# A minibinder against ribosomal protein bL12: design review

## The starting design and how it sits

The target is large ribosomal subunit protein bL12 from Similichlamydia, and the binder is a three-helix protein of 78 residues. All structures and binding effects here are model predictions, and experiments might show something different.

Target sequence: MNNKELKKQLVEQLSGLTVLEMSDLVKELEQTWGVSAAAPVASVVAGISSGGAAEGEVAAQAATEFDVVLKGATDPSAQIPLIKELKSLCGLSLRDSKEAVEEVCAGKPRMIKGKVEKAEAEELAKKLKAAGAIVEVSASTD

Starting binder: SFEMRVLIMRTLLRRAQRLIRVATPEERRELGRTAERLLRVMEANLGMMRRAPGVSPELIRELERLIADTMMFIIMPP

In silico complex, binder last:
């Protein structure tokens, strides 16, 4: 069997599909590969600390939990990387991530993570800032 | 095989990117819905590949890249 020729024929045929043919094919693939029941995670994780049982080895401070609040994007071109990063980090659907970014850019800050350890909050903020986010890390008051 | 699945998904994304450049408004909406479905298919296969023994790290990275590109296509179609 010439696997290379099979791949070339497959690519050629797939490259000629119309919009409707592609739509039908992707539906068939979803069913054939058994993925039709996959549901996006739409919930916001409520302030669960995943930090180890660190009992204040280093200068124990009263506040050990922090919130990460998304305040906006540095410019419109940063929204797409930010949406991608938010989906990856928070497990939101693509639509929910897009809505969250649009909401914060309209001037309504949104907490995307709460009650996490300082190191985790700072790492999240660093990743989000690298993607072009305006983000604040603040101590959780509860 | 997962290699063939990734080839198929990559080719479909590339075709969608070409089609949308000349698509009617109705076709653009259909391509958006199709891309969202393709993204779900990609994410499900990524999970399967990560759990399966012996899957090449390079193949996993390629699918991760395709997922990112598909997200970009959905959010900001050309």
């Amino acid at each position: 069997m010439n696997n290379k020729e099979l791949k070339k024929q497959l690519v050629e045929q797939l490259s000629g599909l119309t919009v409707l043919e592609m739509s039908d094919l992707v539906k068939e693939l979803e069913q054939t590969w058994g993925v039709s029941a996959a549901a996006p995670v739409a919930s916001v994780v409520a302030g669960i600390s995943s930090g180890g049982a660190a009992e204040g080895e280093v200068a124990a401070q009263a506040a050990t939990e922090f919130d990460v609040v998304l305040k906006g994007a540095t410019d419109p071109s940063a929204q797409i990387p930010l949406i991608k990063e938010l989906k990856s980090l928070c497990g939101l659907s693509l639509r929910d991530s897009k809505e969250a970014v649009e909401e914060v850019c309209a001037g309504k800050p949104r907490m995307i993570k709460g009650k996490v350890e300082k190191a985790e909050a700072e790492e999240l903020a660093k990743k989000l800032k690298a993607a072009g986010a305006i983000v604040e890390v603040s101590a959780s008051t509860d | 095989s997962f290699e063939m699945r990734v080839l198929i998904m990559r080719t479909l994304l590339r075709r969608a990117q070409r089609l949308i450049r000349v698509a009617t408004p109705e076709e653009r909406r259909e391509l958006g819905r199709t891309a969202e479905r393709l993204l779900r298919v990609m994410e499900a296969n990524l999970g399967m590949m990560r759990r399966a023994p012996g899957v090449s790290p390079e193949l996993i990275r390629e699918l991760e890249r395709l997922i990112a590109d598909t997200m970009m296509f959905i959010i900001m179609p050309p």

Binder helix 1 lays Ile8, Met9, Thr11 and Leu12 along a hydrophobic surface formed by target Leu10, Val11, Leu14, Leu25 and Trp33. Binder Arg15 hydrogen-bonds to the backbone of target Ser15 and Leu17. Helix 2 runs past target Val19, Met22, Ser23 and Val26 and makes salt bridges to target Glu30 and Lys87. Helix 3 meets a second patch, comprising target Ile80, Ile83, Lys84, Lys87 and Leu94.

Each mutant is made from the running best, initially this starting design, and compared with it. Edits and numbered helices always belong to the binder.

## Helix 1 and its neighbors on helix 2

Glu3→Tyr, near the start of helix 1, is predicted to be neutral and is not kept. The glutamate only grazes target Lys7, whereas the tyrosine rests against it. An aromatic ring can cover the aliphatic stem of a lysine, but this contact apparently adds little.

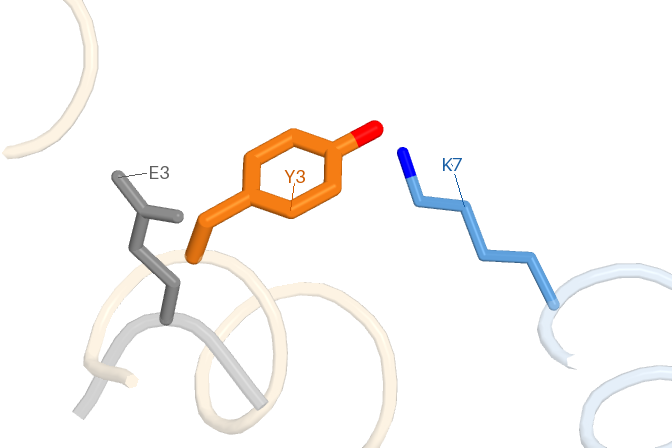
Glu3→Tyr beside target Lys7, with the old side chain in gray, the new one in orange and target residues in blue. Only one of the repeated predictions is pictured each time, with dashes for its possible hydrogen bonds; the text follows the consensus of the predictions, so the two can differ.

The combination of Leu7→Trp and Arg15→Ala in helix 1 with Glu30→Tyr and Arg40→Tyr in helix 2 underperforms in silico, so the starting design stays. Before the edits, binder Leu7 touches target Lys7 and Val11, and binder Arg15 holds the target backbone. Binder Glu30 hydrogen-bonds to target Ser23, and binder Arg40 pairs with target Glu30. The mutant cannot be placed reliably on the target, so its contacts are unknown. Removing polar anchors while adding bulky rings is a plausible cause, but no single edit can be blamed.

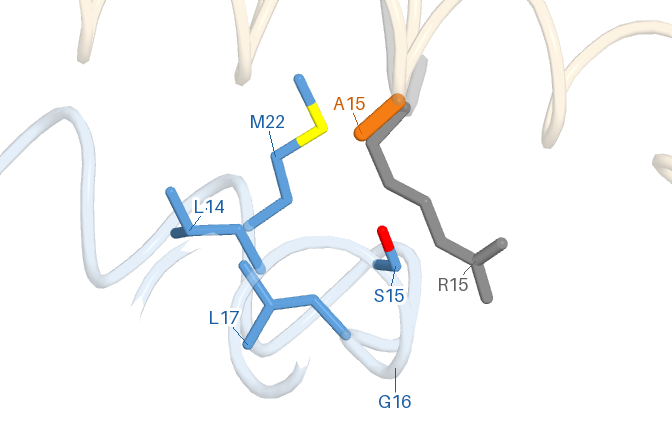
Arg15→Ala with target Leu14, Ser15, Gly16, Leu17 and Met22.

## Helix 3 and the target's lysines

Met71→Glu, in helix 3, is computed to be favorable and gives a new running best. The methionine lies against target Lys84, Lys87 and Leu94. The glutamate retains only the contact with target Leu94, while binder Ile75 comes to touch target Lys84. No salt bridge appears in this model, so the direct contacts do not readily explain the gain. A negative charge may simply suit the nearby lysines better than a nonpolar side chain does.

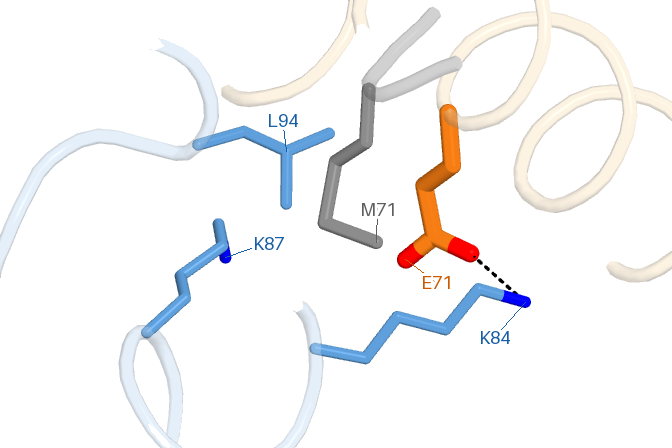
Met71→Glu with target Lys84, Lys87 and Leu94.

## The target surface from Val19 to Val35

Glu27→Arg, in helix 2, is level with the running best by the score and is set aside. Both side chains touch target Val19, and the arginine also reaches target Leu20. These nonpolar partners probably engage the carbon stem of either residue, which would explain why reversing the charge matters so little.

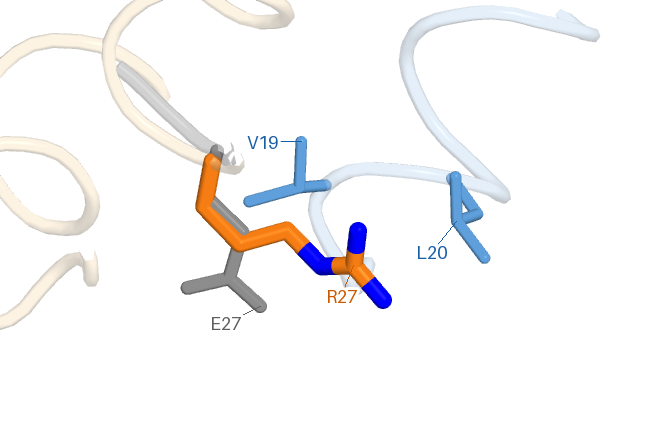
Glu27→Arg beside target Val19 and Leu20.

A mutant with Arg5→Glu in helix 1 and Arg29→Gly, Glu43→Met and Ala44→Pro in helix 2 is predicted to be neutral, and none of its edits is carried forward. Binder position 5 stays against target Trp33. Binder position 29 loses a faint contact with target Arg95, position 43 its salt bridge to target Lys87, and position 44 its contact with target Val35. Binder Ile75 also leaves target Lys84. These losses, along with the tendency of glycine and proline to destabilize helices, would suggest a penalty, and the contacts do not explain its absence.

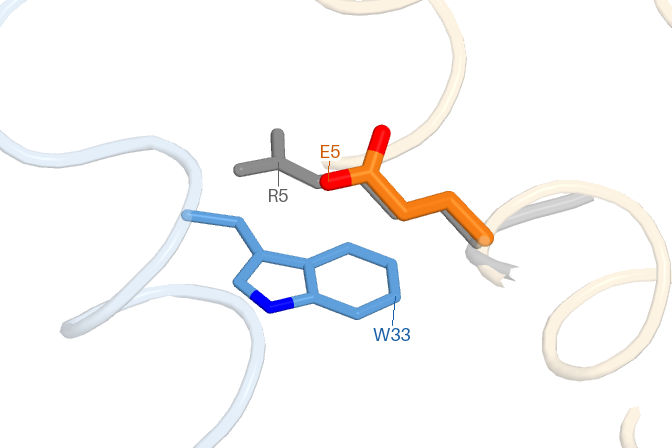
Arg5→Glu beside target Trp33.

Thr34→Arg, midway along helix 2, is predicted to be deleterious and is dropped. The threonine nestles among target Met22, Ser23 and Val26. The arginine hydrogen-bonds to that serine but gives up the methionine and valine, and binder Ala44 separates from target Val35. A long, charged side chain seems a poor fit where a compact one lets the helices lie close.

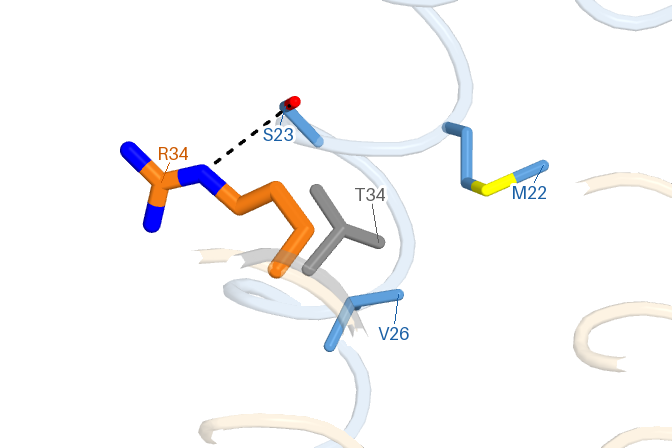
Thr34→Arg with target Met22, Ser23 and Val26.

Together, Arg5→His in helix 1, Glu30→Gln and Ala44→Ser in helix 2, and Met76→Arg in the C-terminal loop outperform the running best in silico, and all four are carried forward. Binder His5 remains against target Trp33 and adds a hydrogen bond to it. Binder Gln30 preserves the glutamate's contacts with target Val19 and Ser23, and binder Arg76 touches target Ile80 as the methionine does. Binder Ser44 trades contact with target Val35 for a light brush with target Gly34, and binder Ile75 leaves target Lys84. The new hydrogen bond may contribute, but the gain can only be assigned to the group.

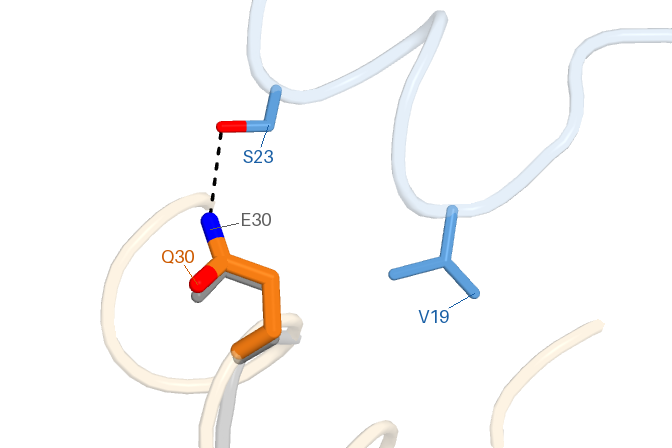
Glu30→Gln beside target Val19 and Ser23.

## The target's N-terminal hydrophobic face and its rim

Ile8→Lys, in helix 1, is computed to be neutral, leaving the running best unchanged. Like the isoleucine, the lysine lies against target Leu10, Leu14 and Trp33. Burying a charge is usually costly, so its methylene groups presumably supply the packing while the amino group escapes toward solvent.

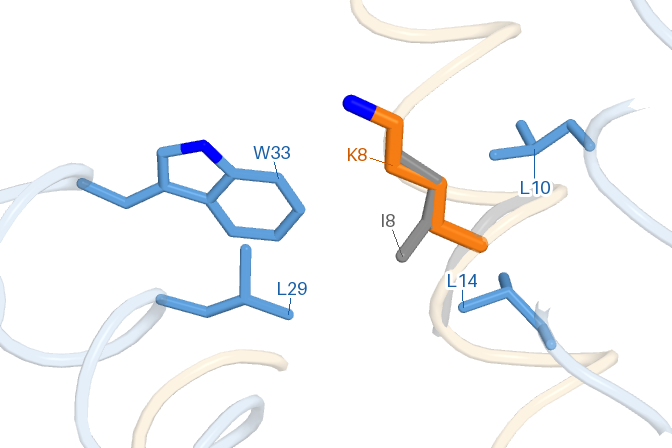
Ile8→Lys with target Leu10, Leu14, Leu29 and Trp33.

In helix 2, Gln30→Arg performs on a par with the running best in silico and is not adopted. The arginine still touches target Val19 and Ser23 and extends to target Leu20, but it lacks the glutamine's hydrogen bond to the serine. Either these changes offset each other or neither carries much weight.

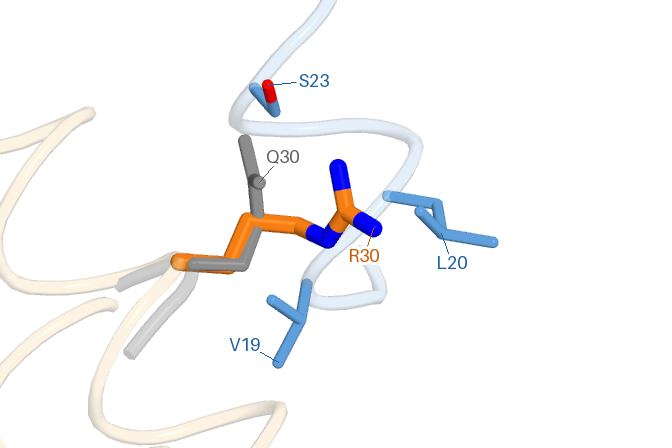
Gln30→Arg with target Val19, Leu20 and Ser23.

Met4→Ile, early in helix 1, is predicted to be neutral, so the methionine stays. Either residue rests against target Lys7. Farther away, binder Ser44 gains contact with target Val35, and binder Glu71 loses a packing contact that it has with target Lys84 in the running best. The lysine stem next to binder position 4 seems to accept a flexible or a branched hydrophobic partner.

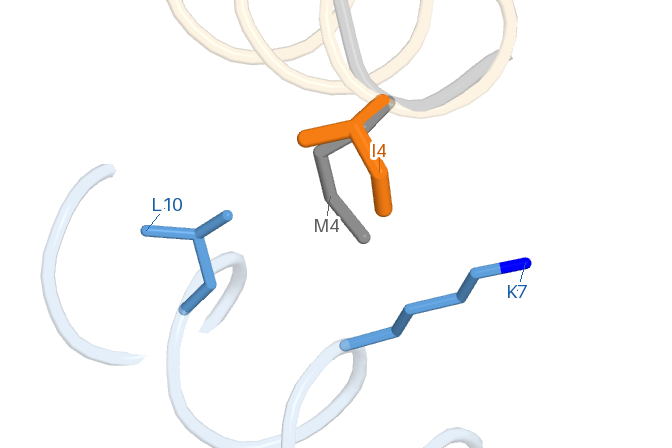
Met4→Ile with target Lys7 and Leu10.

Further along helix 1, Leu12→Tyr is neither superior nor inferior by the score and is not kept. The leucine touches target Met22 and Leu25. The tyrosine keeps both, reaches target Val26 and hydrogen-bonds to the backbone of target Met22. Binder Ile8 and Ser44 pick up target Leu29 and Val35, respectively, while binder Ala16, Gln30 and Glu71 lose their packing with target Met22, Ser23 and Lys84. The larger ring appears to redistribute contact without improving the overall fit.

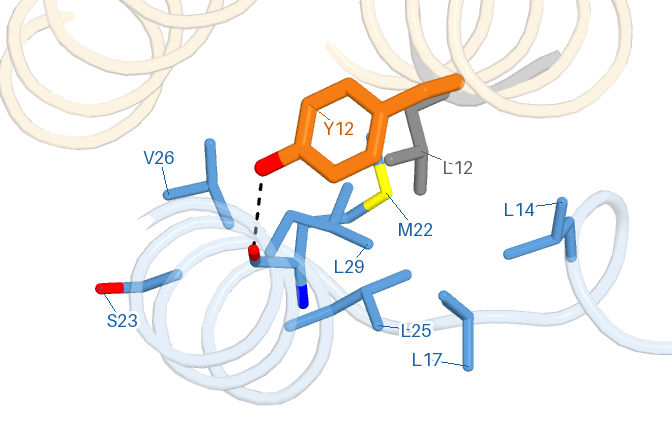
Leu12→Tyr amid target residues including Met22, Leu25 and Val26.

## Helix 2 between the two target patches

Glu36→Tyr is computed to be unfavorable, and the glutamate is retained. In the running best, it lies against target Arg95 and forms a salt bridge with it, whereas the tyrosine finds no stable partner. The salt bridges from binder Glu43 to target Lys87 and from binder Glu71 to target Lys84 also disappear. This suggests that the acid at binder position 36 helps seat the binder across the whole basic patch.

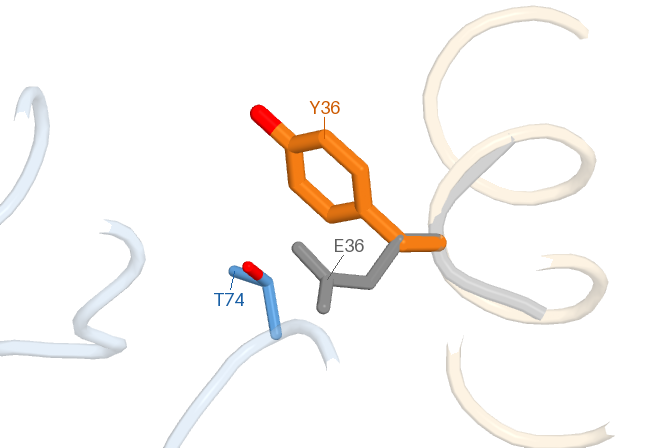
Glu36→Tyr with target Thr74, the old binder superimposed on the new pose.

Leu31→Phe is predicted to be neutral and is left behind. Both residues touch target Val19, so the ring brings no new partner. Binder Gln30 stops packing against target Ser23, and binder Glu36 loses its salt bridge to target Arg95. Since that loss is tolerated here, the penalty for Glu36→Tyr probably involves more than that bridge, perhaps the missing negative charge or the added bulk.

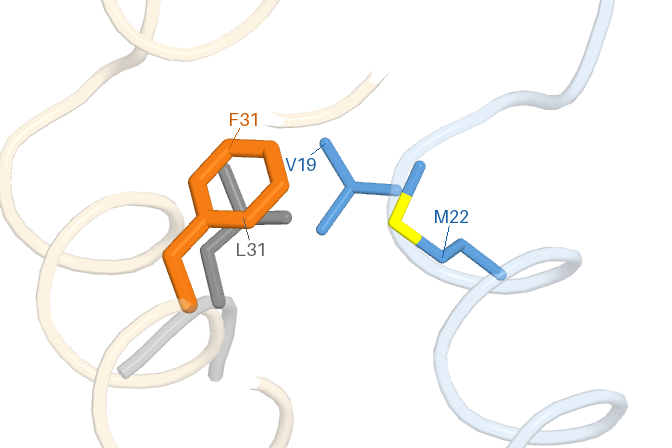
Leu31→Phe beside target Val19 and Met22.

The Arg33→Asp mutant is superior by the score and becomes the running best. Binder Arg33 holds a positive charge close to target Arg95, whereas the aspartate forms a salt bridge with it. Turning repulsion into attraction is the likely source of the gain. Binder Ser44 also picks up target Val35. Binder Gln30 loses its hydrogen bond and packing with target Ser23, another hint that this bond is dispensable.

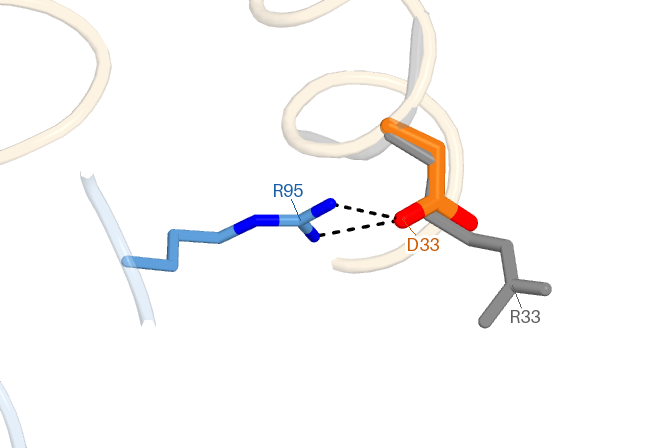
Arg33→Asp beside target Arg95.

Leu38→Phe roughly matches the running best in silico and is not carried forward. The leucine scarcely reaches target Val26, while the phenylalanine settles against it. Binder Leu12 gains packing with target Leu14, as does binder Arg37 with target Val26 and Glu30. The contacts do not show why this fuller packing brings no benefit.

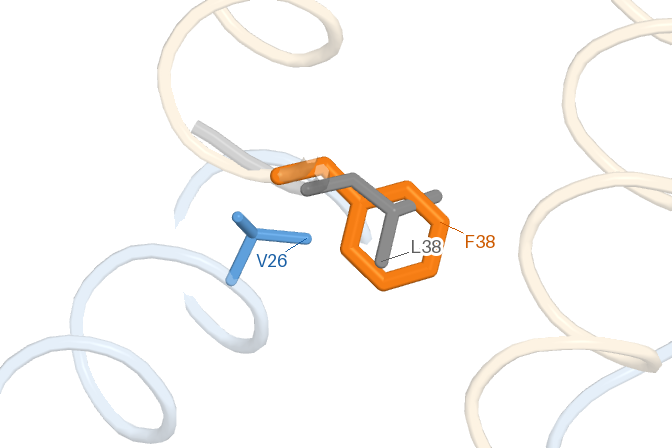
Leu38→Phe beside target Val26.

## Helix 3 around target Ile80 and Lys84

Glu71→Val is predicted to be deleterious, so the glutamate stays. In the running best, it touches target Lys84 and Leu94 and forms a salt bridge with the lysine. The valine makes no lasting contact. Although binder Arg37 gains target Val26, binder Glu36 loses its hydrogen bond to the backbone of target Arg95, binder Glu43 its bridge to target Lys87, and binder Ile75 its contact with target Ile80. Glutamate outperforms both methionine and valine in silico, which points to a preference for negative charge here.

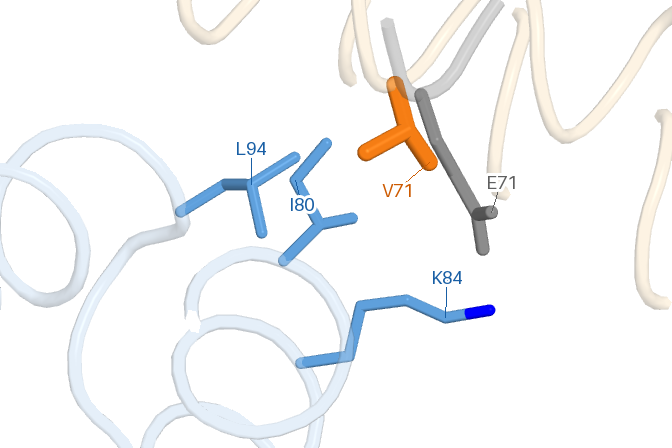
Glu71→Val with target Ile80, Lys84 and Leu94.

At the next position, Met72→Thr is inferior by the score and is dropped. The methionine rests on target Ile80, while the threonine has no consistent contact with the target. Binder Ser44 also parts from target Val35. Threonine is probably too short and too polar to cover the isoleucine.

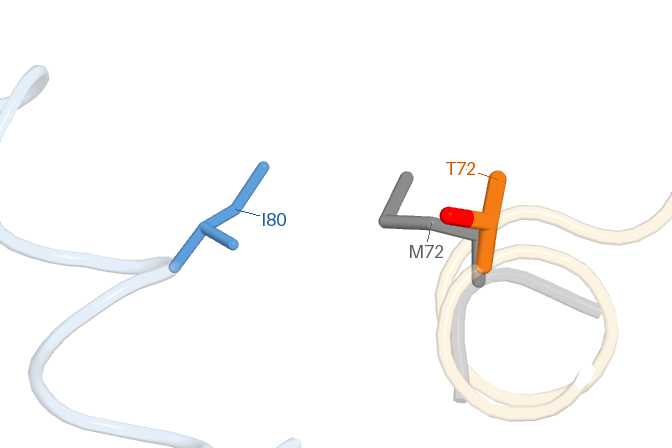
Met72→Thr beside target Ile80.

## Positions facing both target patches

The mutant combining His5→Arg, Gln30→Glu, Asp33→Arg and Arg76→Asn is computed to be strongly unfavorable, and the running best stands. The first three edits restore starting residues. Binder Arg5 still touches target Trp33, and binder Glu30 regains the hydrogen bond to target Ser23. Binder Arg33, however, only skims target Arg95 where the aspartate forms a salt bridge, and binder Asn76 loses hold of target Ile80. Binder Arg37 also loses its bridge to target Glu30, and binder Ile74 its contact with target Arg95. The earlier single edit at binder position 33 suggests that its reversal contributes, but the large drop cannot be apportioned among the four.

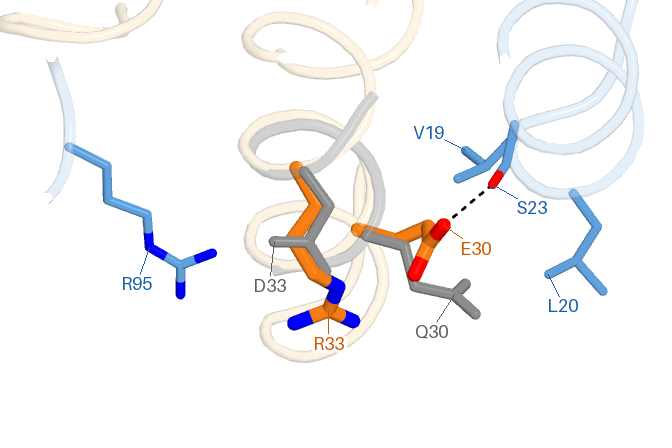
Gln30→Glu and Asp33→Arg with target Val19, Leu20, Ser23 and Arg95.

## The best design

The overall best is the design obtained with Arg33→Asp, which also carries Arg5→His, Glu30→Gln, Ala44→Ser, Met71→Glu and Met76→Arg. It is far superior to the starting design by the score, and its interface is predicted with confidence.

Final binder: SFEMHVLIMRTLLRRAQRLIRVATPEERRQLGDTAERLLRVMESNLGMMRRAPGVSPELIRELERLIADTEMFIIRPP

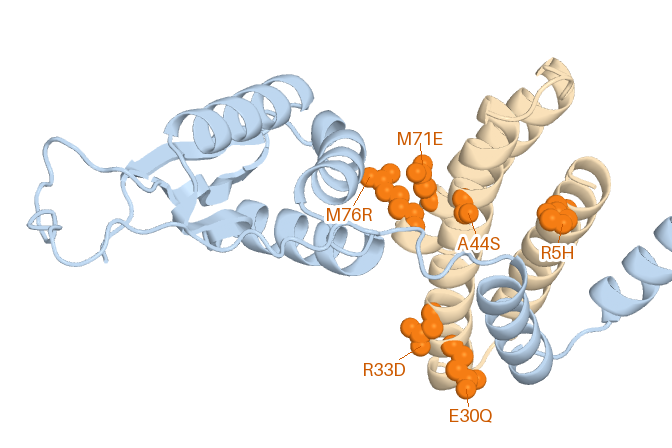
The whole final complex, with the target in pale blue, the binder in pale orange and the side chains that differ from the start as orange spheres.

## What this target wants from a binder

The predictions most clearly favor acidic side chains facing target Lys84, Lys87 and Arg95. Single edits support aspartate at binder position 33 and glutamate at positions 36 and 71. They also favor a compact residue such as threonine at binder position 34, against target Met22 and Val26, and a long hydrophobic one such as methionine at binder position 72, against target Ile80. At binder position 76, methionine and arginine both reach that isoleucine while asparagine does not, although this position changes only alongside others.

In the models, binder positions 8, 9, 11 and 12 cover the target's N-terminal hydrophobic face, with some latitude: lysine is tolerated at 8 and tyrosine at 12. Binder Arg15, on the target backbone, and binder Arg37 and Arg40, opposite target Glu30, look worth preserving, though none is tested alone. Binder positions 3, 4, 27 and 30 accept the single edits tried.

The predictions argue against arginine at binder positions 33 and 34, uncharged replacements for the acids at 36 and 71, and a short polar residue at 72. They give no reward for extra aromatic bulk at binder positions 3, 12, 31 or 38, and instead favor matching the target's charges while preserving the existing packing.